# A nanobody on a helical bacterial protein: a case study in recognition

## The two partners

The target is a DUF2164 domain-containing protein from bacteria: MIMKLEKDTERYLLDSIKRFFGEEMEMPVGDLKAMQILDFFVGEMGPSIYNQAIVDAQAYFTEKVSDLAGVHNQAEFDYWKKR

The binder is a nanobody, numbered sequentially along the chain shown rather than by an antibody scheme, and it began as: QVQLQESGGGLVQAGGSLTLSCAVSGLTSSTHAMGWFRQAPGKEREFVAAIFWDDGSTYYTDSVKGRFTISRDNAKNTVFLQMNSLKPEDTAVYYCAASDTTTISLLTRPELYDYWGQGTQVTVSS

Predicted structure:
């Protein structure tokens, strides 16, 4: 599955890749290598990150569904009680 | 049908200049990017430059940046590659190609270009 990033997001990430390799790795890369690196990360790492995010989201919603009745309840059988 | 035809190749001395043209016919609203690739003898086809049709943004392989300029003429549906300061290692068959991708990082992948020209030979002598 190929994830599609918006162009403005891609431009930022390409600049970030060039900065990281130049400043932290001391291995300057140009536009072509940055484009290749981004393509590799999106294609190879993207699915694993995406799948973990789905697992985390599922856990969050499962917890919230489990709490629903305890958080959102109304008193029943109360009409004839003291007024 | 999208059809592409390159012209402008030839023999030139090192340090010289050439302009390649790619005439585009049948351009559709799904065509988003145009690219130039090149193939030297015994090597695989490699990315040279690309331009997005909508915003005109351009991208280059590292070895040609500053020497080559990709541009377009929307009125004539033509894409150009201006090649300056040519070197013997620029010798190759140059191909024009068209893609429906909108993703910058995919511009370098020849398999994502659906339409190709026949190629024009550029030879740079030392």
């Amino acid at each position: 599955m190929i994830m599609k990033l918006e162009k403005d997001t891609e431009r930022y990430l390409l600049d970030s890749i060039k900065r990281f390799f130049g400043e932290e790795m001391e291995m300057p890369v140009g536009d072509l290598k940055a484009m290749q690196i981004l393509d590799f990360f999106v294609g190879e790492m993207g699915p694993s990150i995406y799948n973990q995010a789905i697992v985390d989201a599922q856990a969050y919603f499962t917890e919230k569904v489990s709490d629903l009745a305890g958080v959102h309840n109304q008193a029943e059988f109360d009409y004839w009680k003291k007024r | 049908q999208v059809q592409l035809q390159e012209s402008g190749g030839g023999l030139v001395q090192a340090g010289g200049s050439l302009t390649l043209s790619c005439a585009v016919s049948g351009l559709t609203s799904s065509t988003h990017a145009m690219g130039w690739f090149r193939q030297a003898p015994g090597k695989e086809r490699e990315f040279v430059a690309a331009i997005f049709w909508d915003d005109g943004s351009t991208y280059y392989t590292d070895s040609v940046k500053g020497r080559f300029t990709i541009s377009r003429d929307n009125a004539k549906n033509t894409v150009f590659l201006q090649m300056n300061s040519l070197k013997p290692e620029d010798t190759a068959v140059y191909y024009c190609a068209a893609s429906d991708t909108t993703t910058i990082s995919l511009l370098t992948r020849p398999e994502l270009y659906d339409y190709w020209g026949q190629g024009t030979q550029v030879t740079v002598s030392s």

Every structure and every outcome described here was computed; none was measured at the bench.

## The site

The site is mostly helical. One part runs through Lys7, Glu10, Arg11 and Leu14 of the target, another from Asp31 to Asp39, and nearby loops add residues at the chain's start and at Gly30. It mixes charged side chains of both signs with greasy ones, notably Leu14, Leu32, Met35 and Leu38.

In the starting model, the binder's CDR2 faced the target's basic residues: Asp54 and Asp55 formed salt bridges with Lys7 and Arg11, while Ser57 and Tyr59 hydrogen-bonded to Arg11. CDR3 covered the rest. Ile104 sat against Lys7, Glu10 and Leu14, Ser105 hydrogen-bonded to Glu10, Thr108 touched Leu32 and Met35, and Arg109 paired with Asp39.

## Arg11 and Glu10: positions 57, 104 and 105

The first design carried Ser57Glu/Ser105Ile. By the model it was about as likely to bind as the starting design, which stayed the incumbent. Ser57 had hydrogen-bonded to the target's Arg11; Glu57 lay against that residue, with no salt bridge modelled. Ser105 had bonded to Glu10 through both backbone and side chain. Ile105 kept only the backbone bond, but gained contact with Met1 and Met35. New greasy contact may have offset lost polar contact, though the paired edits cannot be separated.

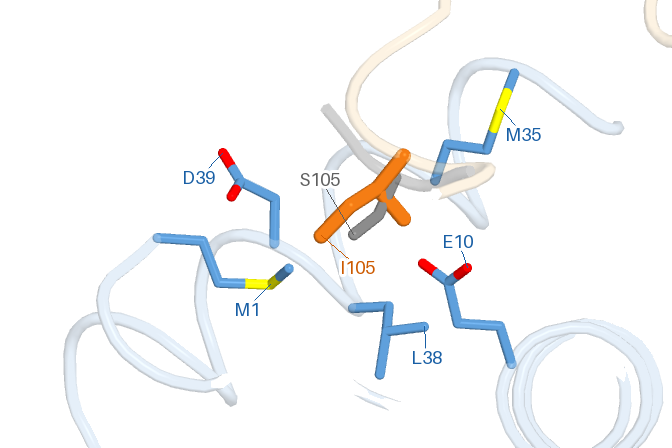
Ser105Ile, with the old side chain in gray, the new one in orange and target residues Met1, Glu10, Met35, Leu38 and Asp39 in blue. Only one of the repeated predictions is pictured each time, with dashes for its possible hydrogen bonds; only those that persist from model to model count as bonds in the text.

The next design made one edit, Ile104Val, and its predicted affinity was lower than the incumbent's. Ile104 had rested on the target's Lys7, Glu10 and Leu14, with a backbone hydrogen bond to Glu10. For Val104 the model offered no placement reliable enough to interpret, so the contacts cannot say why this small trim was unfavorable.

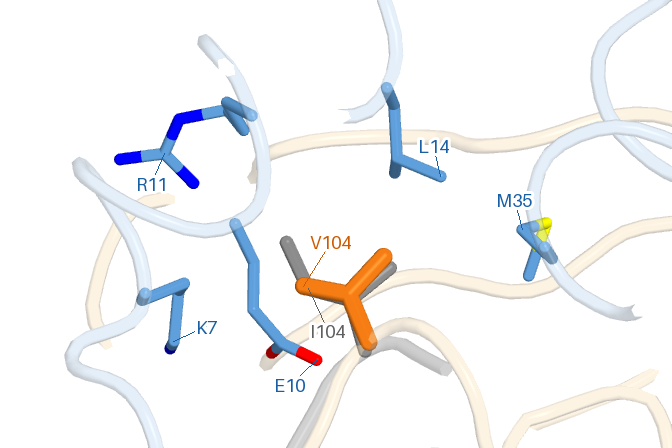
Ile104Val, with target residues Lys7, Glu10, Arg11, Leu14 and Met35.

## Lys7 and the Met35 face: positions 52 and 108

Phe52Tyr/Thr108Tyr came next. This design was more likely to bind, by the model, and became the incumbent. In CDR2, Tyr52 stayed against the target's Lys7 much as Phe52 had. In CDR3 the change was larger: Thr108 had touched only Leu32 and Met35, whereas Tyr108 also reached Gln36 and Asp39 and hydrogen-bonded to Asp39. Some contacts elsewhere were lost, including the salt bridge from the binder's Asp55 to Lys7. The broader contact at 108 is a plausible source of the gain, but the two edits arrived together.

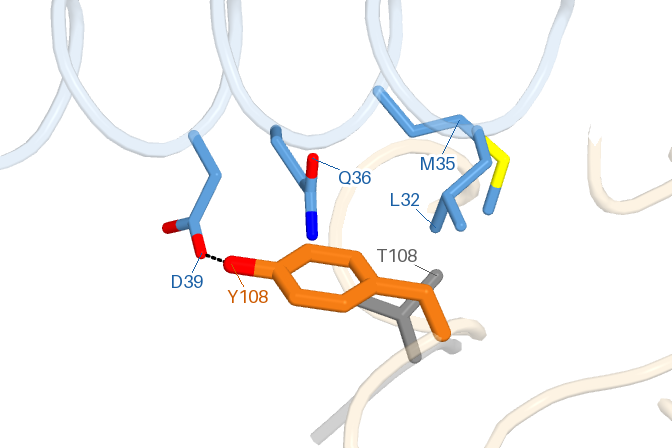
Thr108Tyr, with target residues Leu32, Met35, Gln36 and Asp39.

Tyr108Asn was then tried on the new incumbent. Predicted affinity fell, and the incumbent stayed. Tyr108 had covered Leu32, Met35 and Gln36 and bonded to Asp39. The model did not place Asn108 dependably, so its contacts cannot be compared, but asparagine is smaller and lacks the aromatic ring, which may have cost it contact here.

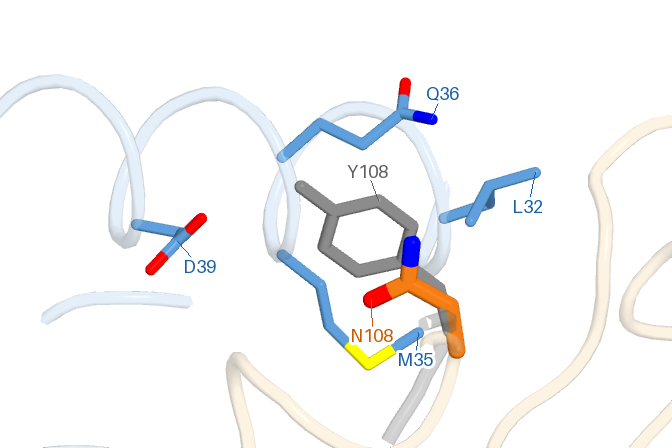
Tyr108Asn, with target residues Leu32, Met35, Gln36 and Asp39.

Tyr108Lys put a positive charge at the same position. It too was less likely to bind, by the model, and was set aside. Lys108 touched the same four target residues as Tyr108 and exchanged the hydrogen bond to Asp39 for a salt bridge. The binder's Asp55 even regained its salt bridge with Lys7. The opposite charge evidently did not make up for the loss of the tyrosine, perhaps because a flexible, charged chain suits the greasy part of this surface less well than an aromatic ring.

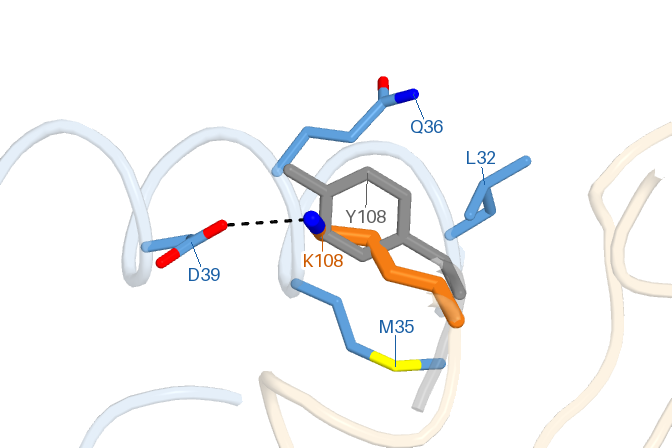
Tyr108Lys, with target residues Leu32, Met35, Gln36 and Asp39.

## Arg11 from CDR2: position 57

Ser57Ile was the next edit. The model gave it a higher predicted affinity, and it was carried forward. By this stage Ser57 made only marginal contact with the target's Arg11, while Ile57 lay firmly against it. Isoleucine probably helped by covering the carbon-rich stretch of the arginine side chain, which a small serine could not do. The binder's Tyr59 lost its contact with Met35, but Ile104 gained one with Leu14.

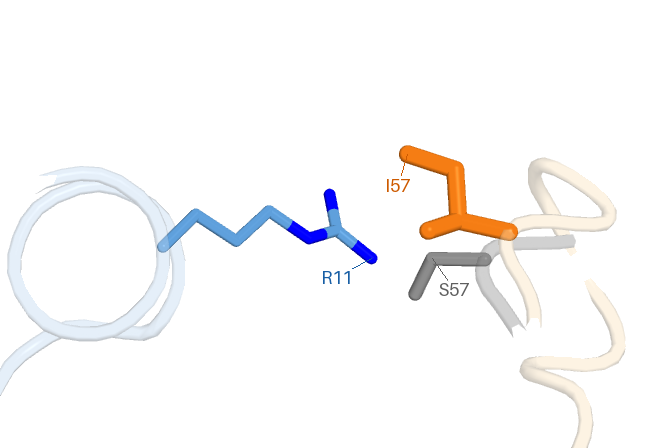
Ser57Ile, with target residue Arg11.

## The middle of CDR3: positions 105 and 106

Ser105Gly was tested on this incumbent and was predicted to bind less well, so it was not kept. Ser105 had made backbone and side-chain hydrogen bonds to the target's Glu10 and had touched Met35, Leu38 and Asp39. Gly105 retained only a faint contact with Glu10. The neighboring Ile104 also lost its backbone bond to Glu10, and Tyr59 its bond to Arg11. A new hydrogen bond from Tyr52 to Glu10 did not compensate. With no side chain, glycine could not replace what serine had supplied.

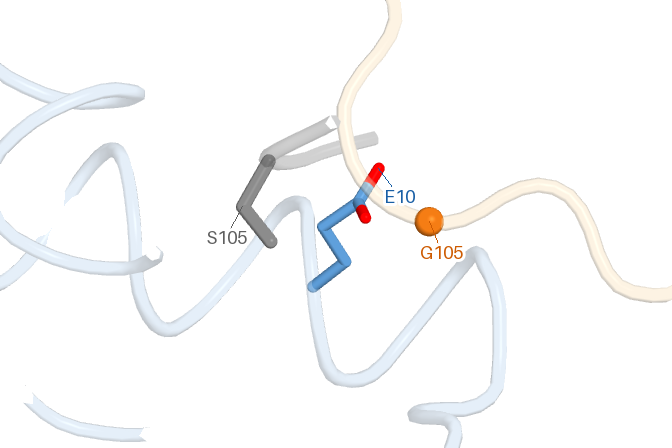
Ser105Gly, with the old binder laid onto the new pose and target residue Glu10.

One position along, Leu106Met left the predicted affinity about where it was, and the incumbent stood. Leu106 had rested on the target's Asp39; Met106 only grazed it. One greasy side chain had replaced another at a spot with little contact to lose.

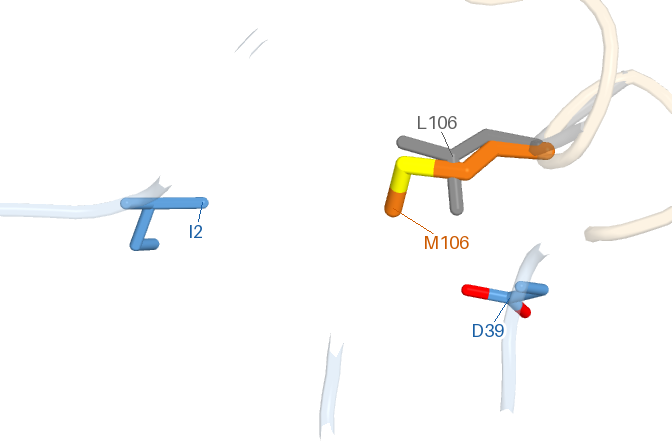
Leu106Met, with target residues Ile2 and Asp39.

Leu106Asp was a more drastic change in chemistry, yet by the model it was no more and no less likely to bind. It was not adopted. Asp106 made no lasting contact with the target, as might be expected of a negative charge near Asp39. Ser105 and Tyr108 also lost their contacts with Asp39, while the binder's Asp62 gained hydrogen bonds to the backbone of Asp31 and Leu32. These shifts may have balanced out.

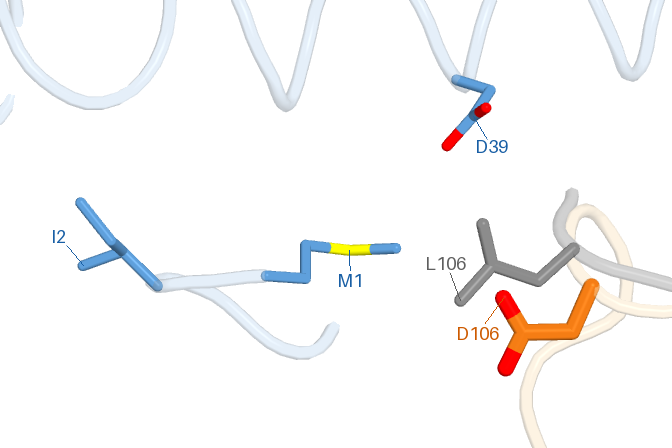
Leu106Asp, with target residues Met1, Ile2 and Asp39.

## The Met35 face again: position 108

Tyr108Leu tested a greasy side chain without a ring. Predicted affinity was lower, and Tyr108 remained. Leu108 still covered the target's Leu32, Met35 and Gln36, but lost both its contact and its hydrogen bond with Asp39. Leucine has no polar group to offer that acid, a likely part of the cost.

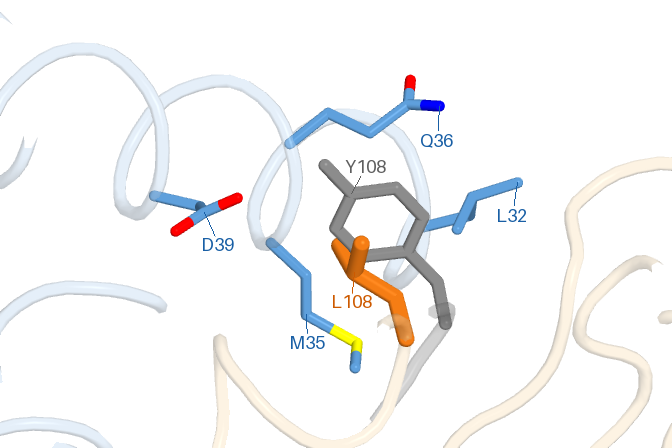
Tyr108Leu, with target residues Leu32, Met35, Gln36 and Asp39.

Tyr108Arg was also less likely to bind, by the model, and went no further. Like lysine before it, Arg108 touched all four residues that Tyr108 had and formed a salt bridge with Asp39. Again the added charge did not replace what the tyrosine provided, which fits a preference for an aromatic ring that also carries a polar group.

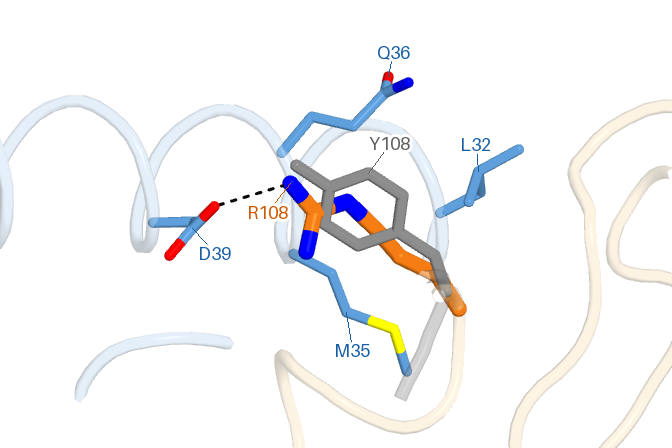
Tyr108Arg, with target residues Leu32, Met35, Gln36 and Asp39.

## Between Glu10 and Leu14: position 104

Ile104Arg brought a long, charged side chain to the start of the CDR3 contact. Its predicted affinity was lower, and the incumbent held. Arg104 kept the backbone hydrogen bond to the target's Glu10 and added a side-chain bond to the backbone of Lys7. However, it also set a positive charge close to Lys7 and Arg11, where repulsion is a reasonable suspect, and Tyr59 lost its hydrogen bond to Arg11.

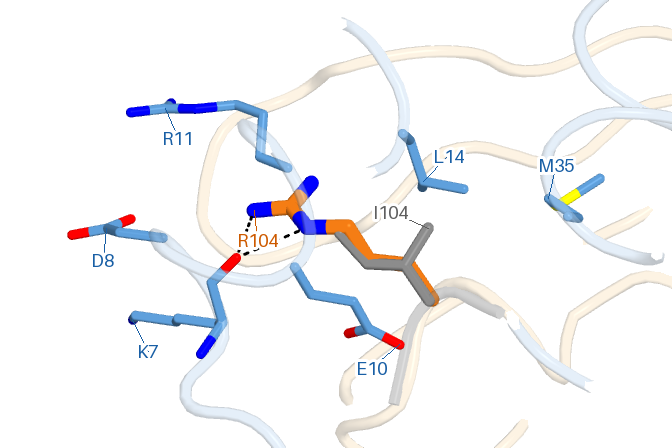
Ile104Arg, with target residues Lys7, Asp8, Glu10, Arg11, Leu14 and Met35.

Ile104Val was then tried again, now alongside Tyr52, Ile57 and Tyr108. This time the design was more likely to bind, by the model, and became the incumbent. Val104 kept the backbone bond to Glu10 and the contacts with Glu10 and Leu14, but gave up those with Lys7 and Arg11. Fewer contacts do not explain a gain. The reversal suggests that the value of this edit depends on its surroundings.

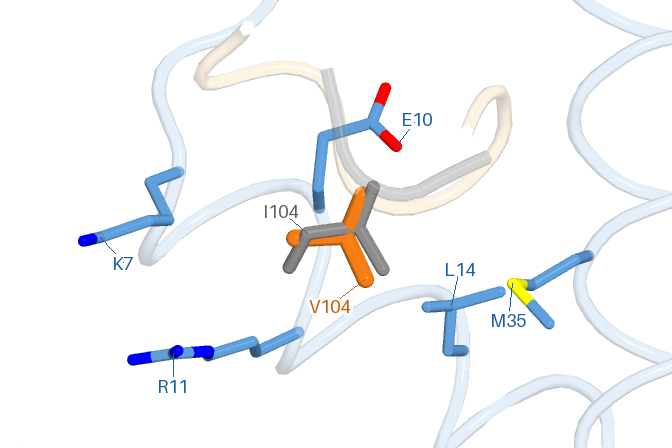
Ile104Val on the later incumbent, with target residues Lys7, Glu10, Arg11, Leu14 and Met35.

## The target's first residues: position 106

Leu106Trp returned to a position already tried with methionine and aspartate. Predicted affinity rose, and tryptophan was carried forward. Leu106 had touched only the target's Asp39, whereas Trp106 turned to Ile2 and Lys4. A large aromatic side chain probably gained by covering the greasy Ile2 and the carbon chain of Lys4.

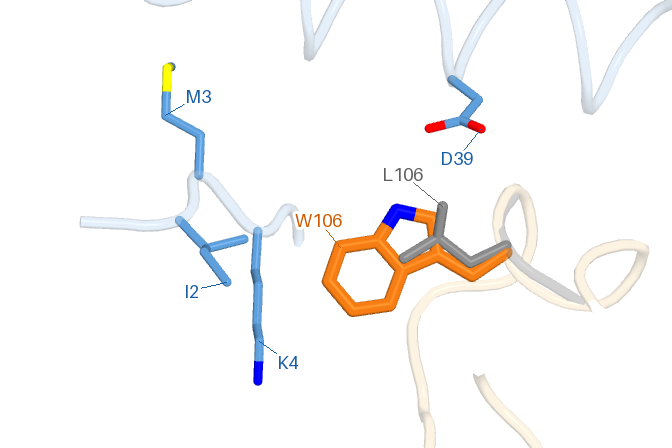
Leu106Trp, with target residues Ile2, Met3, Lys4 and Asp39.

## Polar anchors and their neighbor: positions 105, 59 and 103

Ser105Thr added a single methyl group. The design was far less likely to bind, by the model, and serine stayed. Thr105 kept every contact listed for Ser105: both hydrogen bonds to the target's Glu10 and the packing against Met35, Leu38 and Asp39. Nearby, Thr103 lost its contact with Glu10, but that seems too little to account for so large a drop. The contacts leave it unexplained.

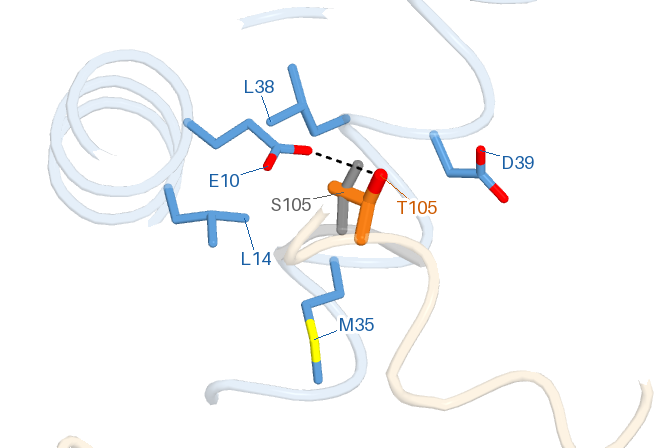
Ser105Thr, with target residues Glu10, Leu14, Met35, Leu38 and Asp39.

In CDR2, Tyr59Thr also brought a large fall in predicted affinity and was rejected. Tyr59 had hydrogen-bonded to the target's Arg11 and rested on Asp31. Thr59 did neither, touching Met35 instead, and the binder's Asp55 switched its salt bridge from Arg11 to Lys7. The shorter side chain probably could not hold both of tyrosine's contacts.

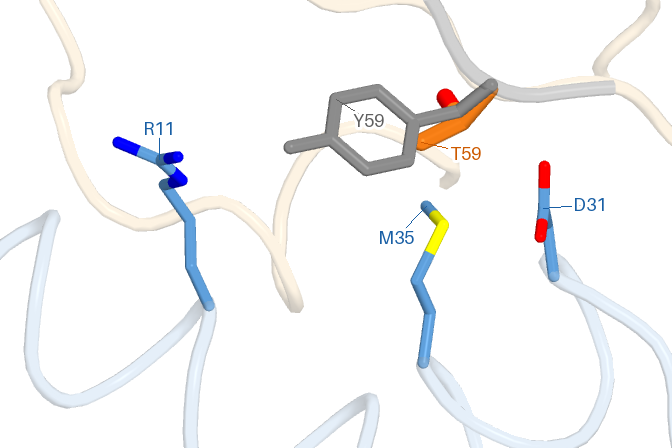
Tyr59Thr, with target residues Arg11, Asp31 and Met35.

Thr103Val exchanged a hydroxyl for a methyl group. It was predicted to bind about as well as the incumbent, which was retained. Thr103 had lain against the target's Glu10; Val103 did the same and also touched Lys4. The extra contact brought no clear predicted benefit.

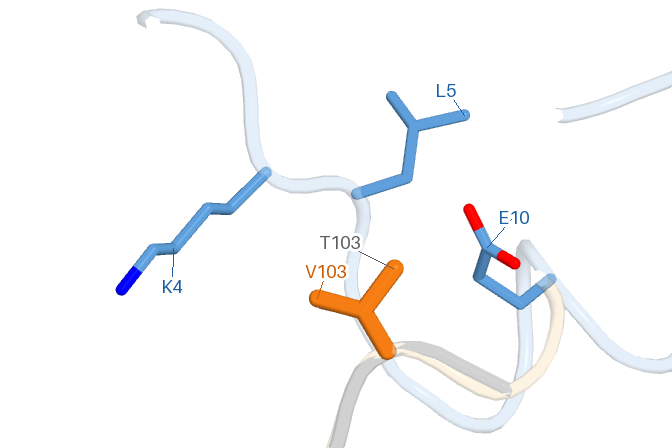
Thr103Val, with target residues Lys4, Leu5 and Glu10.

## The assembled interface

The best design overall was the incumbent carrying Phe52Tyr/Ser57Ile/Ile104Val/Leu106Trp/Thr108Tyr: QVQLQESGGGLVQAGGSLTLSCAVSGLTSSTHAMGWFRQAPGKEREFVAAIYWDDGITYYTDSVKGRFTISRDNAKNTVFLQMNSLKPEDTAVYYCAASDTTTVSWLYRPELYDYWGQGTQVTVSS

By the model it was far more likely to bind than the starting design, though its modelled interface deserves only moderate confidence.

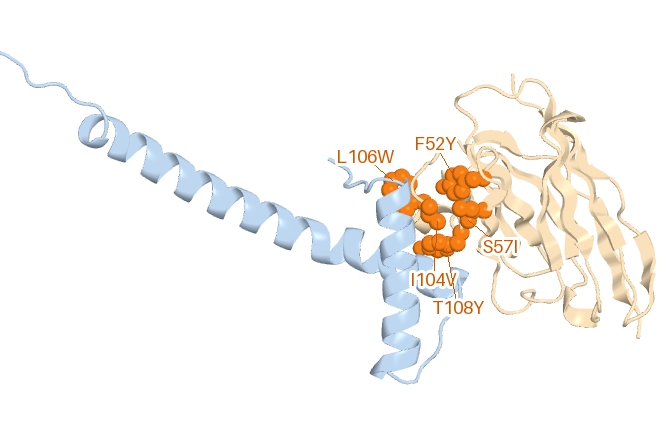
The whole final complex, with the target in pale blue, the binder in pale orange and the side chains that differ from the start as orange spheres.

## What this target wants from a binder

The predictions favor tyrosine at 108, where an aromatic ring with a polar group can cover Leu32, Met35 and Gln36 and bond to Asp39. Asparagine, leucine, lysine and arginine all did worse there, so a salt bridge to Asp39 is no substitute.

They favor serine at 105, next to Glu10. Glycine and especially threonine were unfavorable; isoleucine broke even, but only alongside another edit and in the starting design. Tyrosine at 59 should be kept for Arg11 and Asp31, judging by the one replacement tried.

Isoleucine at 57 suits the side of Arg11, and tryptophan at 106 suits Ile2 and Lys4, a position otherwise indifferent to leucine, methionine or aspartate. At 104, a modest greasy residue is favored over arginine, with valine better than isoleucine only in the later setting. Position 103 accepts threonine or valine. Tyrosine at 52 came in with Tyr108, so its own worth is unknown.

Asp54, Asp55 and Arg109 pair with Lys7, Arg11 and Asp39 in the final model. They were never varied, but their charges match the target's, which is reason to leave them in place. The main things to avoid are positive charge at 104, loss of the ring at 108 and even small changes to Ser105.